Researcher: The surface this nanobody covers combines a beta strand with neighbouring loops on a TonB C-terminal domain-containing protein from Zoogloea sp. Both chains are numbered sequentially, with no antibody scheme.

Target: MPVFPVEALTRLPTLLTEIAPDEWPSLPGAPSGRFRIEADIGPDGRVMHVNLLCEQEMREVAAAYAGTIMGWRFTPAEILGHQVSSRIHIEFEIGSPESEGFTATPVPLQAPPRQ

Starting binder: QVQLVESGGALVQPGGSLRLSCAASGFTVSIAIMRWYRQAPGKEREWVAGITAGGGRTSYEDSVEGRFTISRDDARNTVYLQMNSLKPEDTAVYYCAALAVNSEATIRRYWGQGTQVTVSS

The predicted pose of the binder on its target:
Amino acid sequence: MPVFPVEALTRLPTLLTEIAPDEWPSLPGAPSGRFRIEADIGPDGRVMHVNLLCEQEMREVAAAYAGTIMGWRFTPAEILGHQVSSRIHIEFEIGSPESEGFTATPVPLQAPPRQ
Amino acid sequence: QVQLVESGGALVQPGGSLRLSCAASGFTVSIAIMRWYRQAPGKEREWVAGITAGGGRTSYEDSVEGRFTISRDDARNTVYLQMNSLKPEDTAVYYCAALAVNSEATIRRYWGQGTQVTVSS
Repeated sequence: MPVFPVEALTRLPTLLTEIAPDEWPSLPGAPSGRFRIEADIGPDGRVMHVNLLCEQEMREVAAAYAGTIMGWRFTPAEILGHQVSSRIHIEFEIGSPESEGFTATPVPLQAPPRQ
Repeated sequence: QVQLVESGGALVQPGGSLRLSCAASGFTVSIAIMRWYRQAPGKEREWVAGITAGGGRTSYEDSVEGRFTISRDDARNTVYLQMNSLKPEDTAVYYCAALAVNSEATIRRYWGQGTQVTVSS
């Protein structure tokens, strides 16, 4: 299965699947952390294969998220108008960093405007 | 590099209306999933509304459906949140977020710095 490097693509794949908050698996008590999922996107825009790129403590969380990602759909990548397989990464941040990761730095509660 | 800049937050009375803007640079909004989130004092950040890439299918959190409308202006590379019938519980910092494939073939979530909306009499 030929997978082309990003530099060879004339069009990157575009995610078509809507990701609502309730589409993610519920994982109470999951450890906080970051991980990546590597996904091979076929010329038809389907996810063909995923690899977990994570520390061992995050593997269960990453595997659950990968299950959801297997159902995603993309516009396929292209080389000069031809649809090709491509490889992308999806980054995740879970838990307490997930709350703060929404802003990249801790964001204190904003003071109300002066009355 | 990707940037999202929110604007339009203000102090408004209950029942009022407000339109928030999210100007994007570093990517085209029509190829990304764009969302609004909000965070009230002492609460976790919550998803409010979303618009998909391409055709722009919209979705909303139950408490705002029918009152808020997300929309996209491709010519201005900007996403909006029209907020009507505002209630005190809508008081929050509102954040724009994008989920897009970047130039390194990586899907990342990008955040703006937020804009304050206060609904009080």

Modeller: Structures and outcomes here are computed rather than measured, with each effect resting on how a predicted interface scores.

Researcher: The first variant changes binder Val101 to Leu and Thr106 to Ser, both in CDR3. The valine rests against target Leu12, the threonine against target His89 and Glu91. What happens?

Modeller: Computed binding goes down, and there is no reliable pose to inspect. Either substitution could be responsible. The starting design remains the current lead.

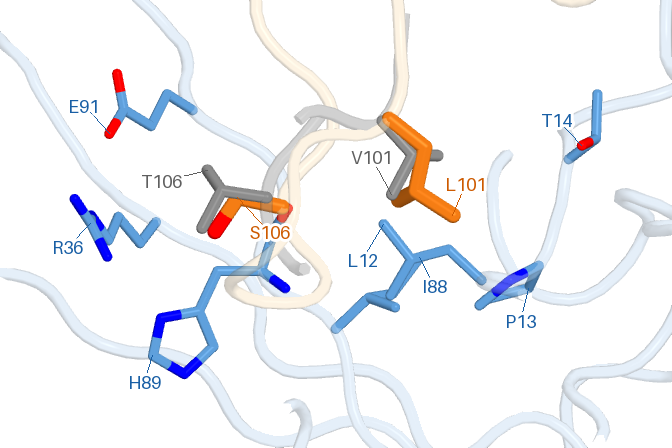
Binder Val101 to Leu and Thr106 to Ser, overlaid on the earlier pose near target Leu12, His89 and Glu91, with old side chains gray, new ones orange and target residues blue. In every panel, a dashed line is a polar contact in that particular model; only those that persist from model to model count as bonds in the text.

Researcher: Suppose Thr106 to Ser comes instead with Ile33 to Asp, in the binder's CDR1, where isoleucine touches target Leu15.

Modeller: That pair is predicted to be harmful too, and the binder's placement is uncertain. A charge beside leucine could be costly, as could losing threonine's methyl group, but neither effect is isolated.

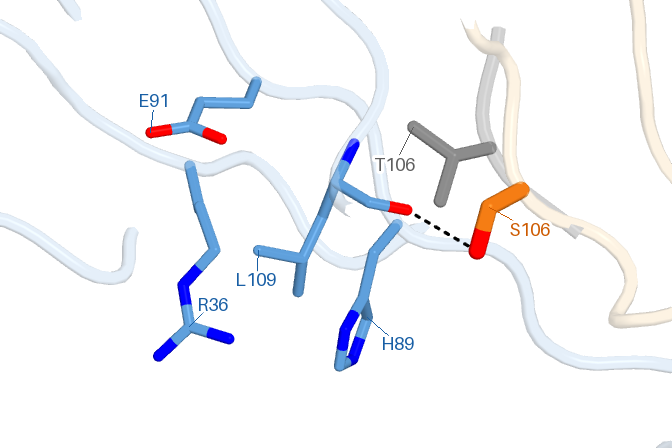
Binder Thr106 to Ser beside target Arg36, His89 and Glu91.

Researcher: What about binder Thr106 to Gln alone, at that contact with target His89 and Glu91?

Modeller: It is inferior to the start by the score, with no dependable pose. Threonine branches close to the backbone and favors an extended chain, so it may support this stretch better than flexible glutamine.

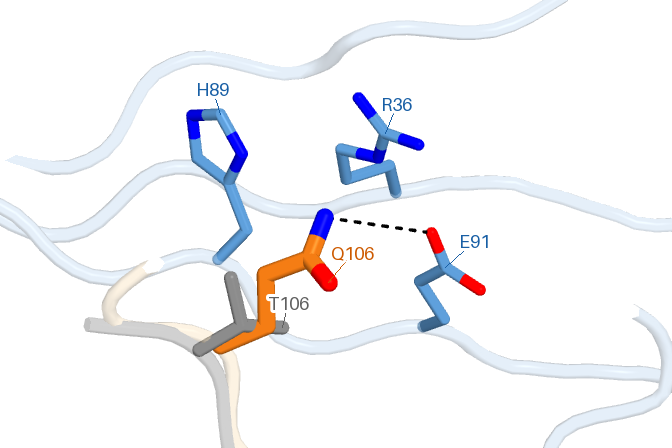
Binder Thr106 to Gln near target Arg36, His89 and Glu91.

Researcher: Next door in CDR3, Ala105 lies against target Val6 and Ile88 and shares a backbone hydrogen bond with target His89. How does Ala105 to Val fare?

Modeller: It is expected to reduce affinity. The complex is too uncertain to show why, though a branched side chain may crowd the spot where the backbones meet.

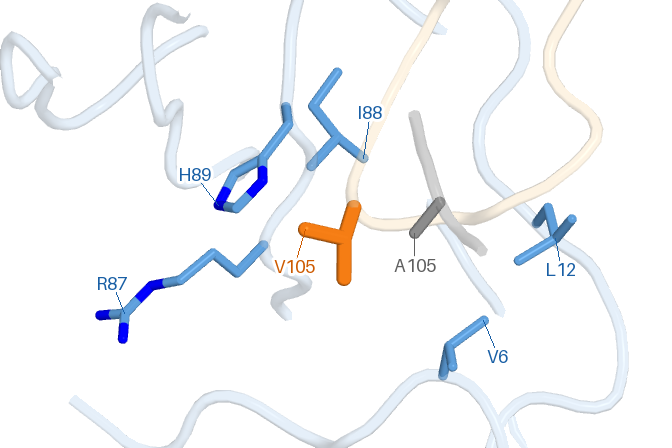
Binder Ala105 to Val, overlaid on the earlier pose by target Val6, Ile88 and His89.

Researcher: And binder Ala105 to Gly, starting from those same contacts?

Modeller: Computed binding goes up, and this variant becomes the current lead. The pose shifts, and glycine keeps the hydrogen bond to target His89 while giving up the packing against target Val6 and Ile88. Together with the valine result, this suggests that small size or backbone freedom matters more here than nonpolar contact.

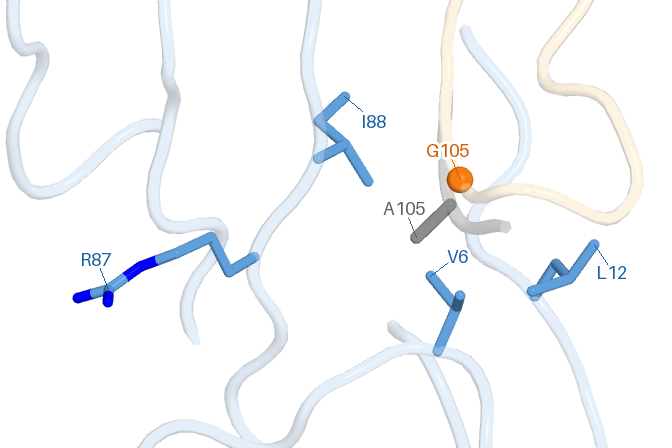
Binder Ala105 to Gly near target Val6, Leu12 and Ile88.

Researcher: In that lead, CDR3 residue Leu99 only grazes target Leu15. What does Leu99 to Ile do?

Modeller: It is predicted to be helpful and is carried forward with Gly105. Isoleucine itself just brushes target Ile19, but the binder repositions. Its Ile33 and Arg35 gain packing against target Ile19, and Ile33 leaves target Glu18. The benefit may therefore be indirect, through a better seating of CDR1.

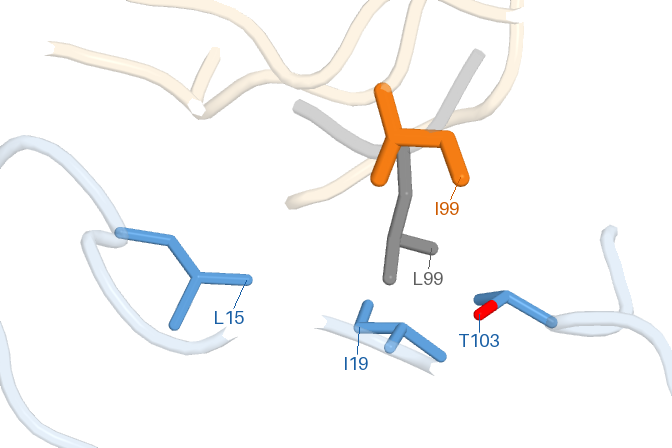
Binder Leu99 to Ile with target Leu15, Ile19 and Thr103.

Researcher: Binder Val101 now has only glancing contact with target Leu12, Pro13, Phe74 and Ile88. What follows from Val101 to Tyr?

Modeller: The substitution is predicted to be harmless, scoring about the same, so the lead keeps valine. In a shifted pose, tyrosine presses against target Leu12 and Ile88 and hydrogen bonds to the backbone of target Pro13, while binder Glu104 gains a salt bridge to target Arg36. Other contacts disappear, including the bond from binder Gly105 to target His89, and binder Arg108 nears the like charge of target Arg34. Gains and losses plausibly cancel.

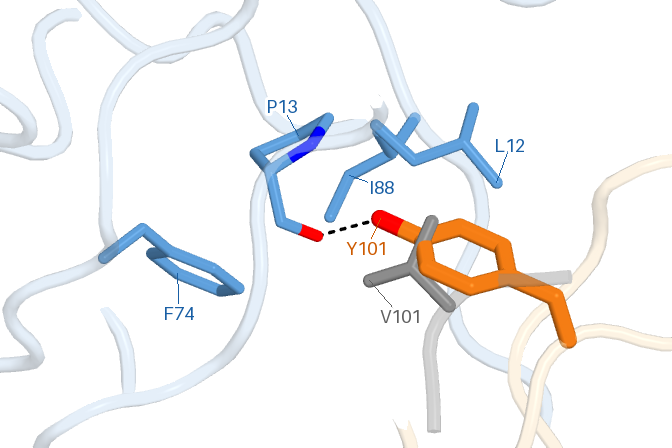
Binder Val101 to Tyr among target Leu12, Pro13, Phe74 and Ile88.

Researcher: Ala100, also in CDR3, has no consistent contact with the target. What about Ala100 to Arg?

Modeller: Computed binding goes down sharply. Arginine finds no stable partner either, and the pose changes so that binder Ile33 and Arg35 lose their packing with target Ile19. A long, charged side chain may disturb the loop's shape, with effects elsewhere in the interface.

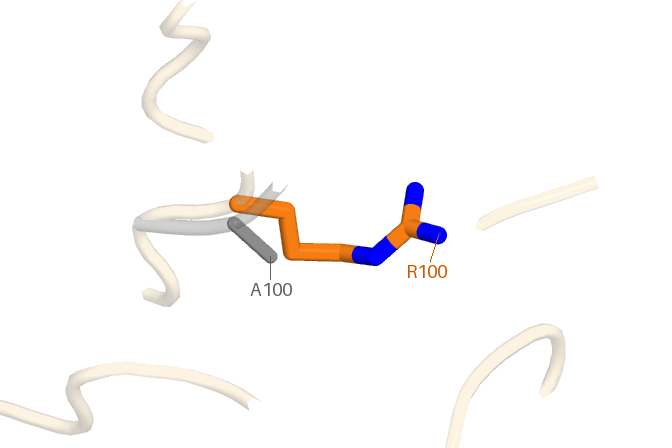
Binder Ala100 to Arg, with the earlier binder overlaid on the new pose.

Researcher: Gly54 in CDR2 likewise lacks a regular target partner. How does Gly54 to Val compare?

Modeller: By the score, it is inferior to the current lead. Valine does reach target Leu16, so the contacts do not explain the result. Perhaps the loop needs a backbone shape that glycine adopts more easily.

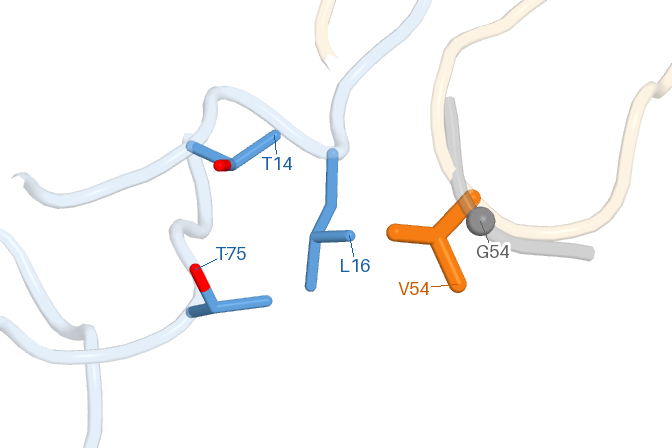
Binder Gly54 to Val near target Thr14, Leu16 and Thr75.

Researcher: Back in CDR3, Arg108 forms a salt bridge with target Glu91. What is the effect of Arg108 to Gly?

Modeller: It is expected to reduce affinity greatly, and no trustworthy pose emerges. Glycine cannot supply that charge pairing and may also loosen the segment lying along the target strand.

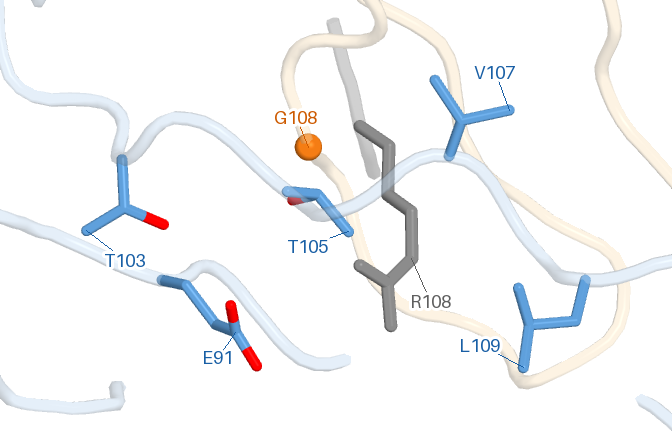
Binder Arg108 to Gly with target Glu91, Thr103 and Thr105.

Researcher: Binder Ile33 currently touches both target Leu15 and Ile19. What about Ile33 to Val?

Modeller: That is predicted to be harmful. Valine retains target Leu15 but no longer reaches target Ile19, and a new salt bridge between binder Arg35 and target Glu18 apparently does not compensate. Isoleucine's extra carbon seems useful for spanning this nonpolar patch.

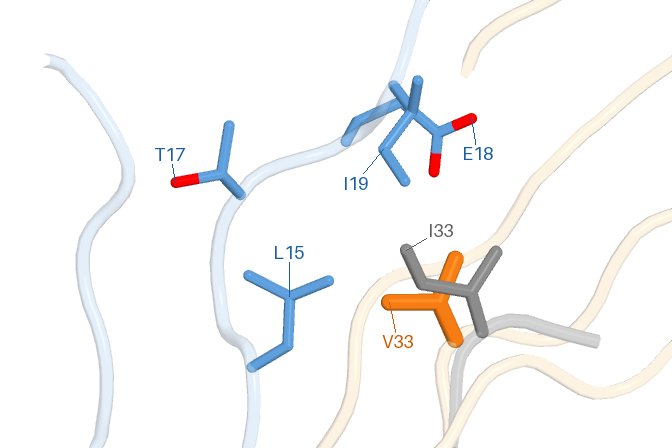
Binder Ile33 to Val beside target Leu15, Glu18 and Ile19.

Researcher: Nearby in CDR1, Arg35 leans on target Ile19 and hydrogen bonds to its backbone. How does Arg35 to Leu do?

Modeller: The variant is far inferior by the score and cannot be placed with confidence. Leucine is shorter and has no side-chain hydrogen bond donor, so losing the link to the target backbone is a likely cause.

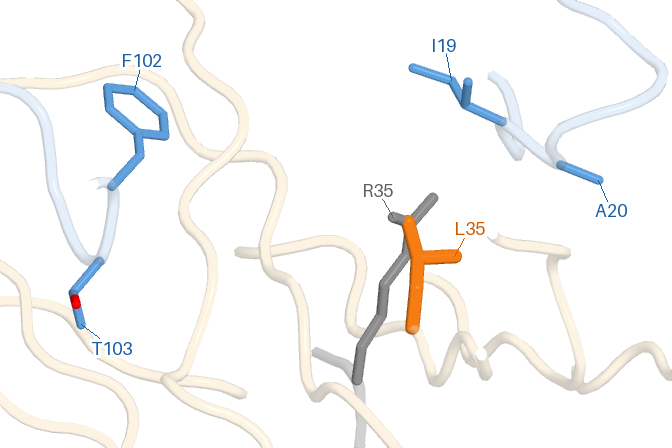
Binder Arg35 to Leu near target Ile19, Ala20 and Phe102.

Researcher: Thr52 in CDR2 sits against target Glu18. What happens with Thr52 to Lys?

Modeller: Computed binding goes down steeply, leaving the pose unresolved. Lysine might seem a natural partner for glutamate, but it may be too long for a space that threonine fits.

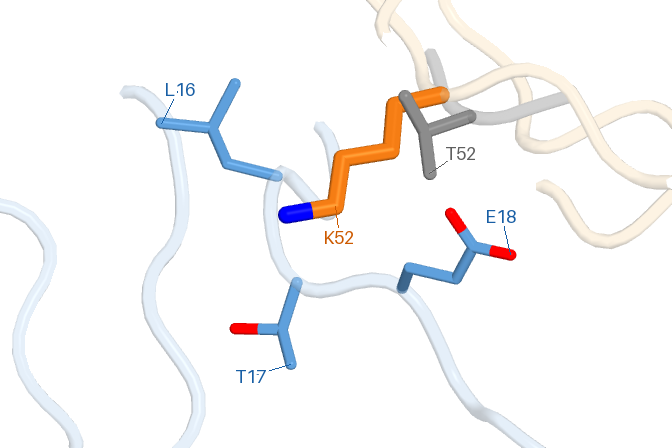
Binder Thr52 to Lys beside target Leu16, Thr17 and Glu18.

Researcher: Another variant combines Ile107 to Leu and Tyr110 to Asn in CDR3. The isoleucine nestles against target Phe74, Ile88 and Ile90, with a backbone hydrogen bond to target His89. The tyrosine makes no lasting target contact. What is the result?

Modeller: The pair is expected to enhance affinity, and both substitutions enter the current lead. Binder Leu107 contacts target Trp72, Ile88, Ile90 and Phe102, and its backbone bonds to target His89 and Glu91. Binder Asn110 has no persistent partner. Elsewhere, binder Gln39 gains a hydrogen bond to target Glu98, while binder Glu44 and Val101 meet target Pro97 and Pro13, respectively. Leucine may fit the hydrophobic pocket better, but neither substitution can take the credit alone.

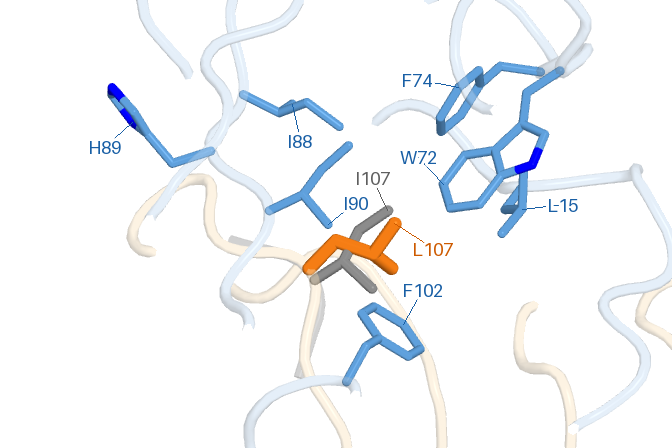
Binder Ile107 to Leu among target Trp72, Phe74, Ile88, Ile90 and Phe102.

Researcher: From there, consider binder Thr52 to Val, at the contact with target Glu18, together with binder Leu107 to Lys in that pocket.

Modeller: The combination is predicted to be very harmful and yields no credible pose. Burying lysine's charge among nonpolar residues is a plausible cause, although losing threonine's hydroxyl could also contribute.

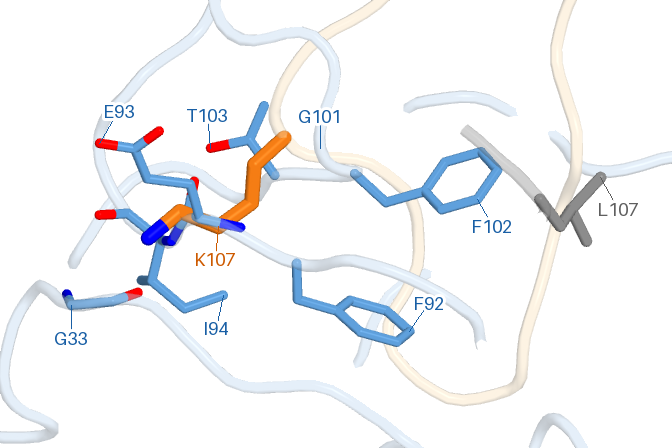
Binder Leu107 to Lys, overlaid on the earlier pose, with target Phe92, Ile94 and Phe102.

Researcher: And binder Leu107 to Asn by itself, where leucine touches target Trp72, Ile88, Ile90 and Phe102?

Modeller: Computed binding goes far down, again without a reliable arrangement of the chains. Asparagine is close to leucine in shape but polar, which suggests that the pocket needs a hydrophobic occupant.

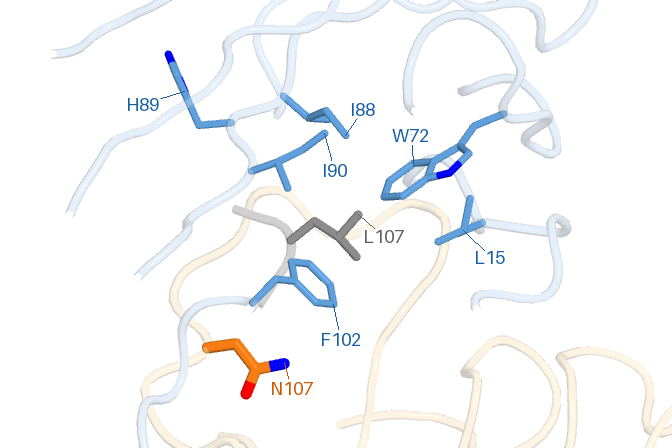
Binder Leu107 to Asn, overlaid on the earlier pose near target Trp72, Ile88, Ile90 and Phe102.

Researcher: Which design ranks highest overall?

Modeller: The binder carrying Leu99 to Ile, Ala105 to Gly, Ile107 to Leu and Tyr110 to Asn. It is far superior to the start by the score, and its interface is predicted with confidence.

Final binder: QVQLVESGGALVQPGGSLRLSCAASGFTVSIAIMRWYRQAPGKEREWVAGITAGGGRTSYEDSVEGRFTISRDDARNTVYLQMNSLKPEDTAVYYCAAIAVNSEGTLRRNWGQGTQVTVSS

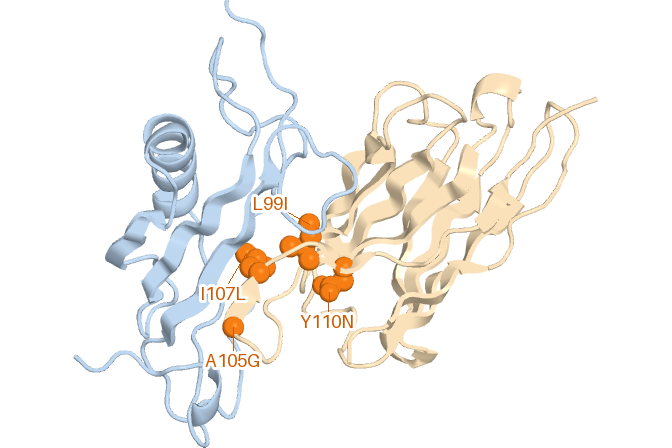
The whole final complex, with the target pale blue, the binder pale orange and side chains that differ from the start as orange spheres.

Researcher: So what does this target want from a binder?

Modeller: The predictions favor a CDR3 that pairs its backbone with the target strand at His89 and Glu91. Along that binder segment, they prefer glycine at 105, threonine at 106, a hydrophobic residue such as leucine at 107, and arginine at 108, which forms salt bridges with target Glu91 and Glu100 in the final model. Binder Arg109 and Trp111 add hydrogen bonds to the target backbone between Pro97 and Gly101, though no variant tests them, and binder Ile99 rests on target Phe102.

Against the target loop from Leu15 to Pro21, the favored binder has a nonpolar side chain with isoleucine's reach at 33, arginine at 35 to bond to the backbone, and a compact threonine at 52. Binder position 101 accepts valine or tyrosine. The predictions argue against polar residues at binder position 107, removing either Arg35 or Arg108, and adding bulk at binder positions 54, 100 or 105, even when a larger residue offers a new contact.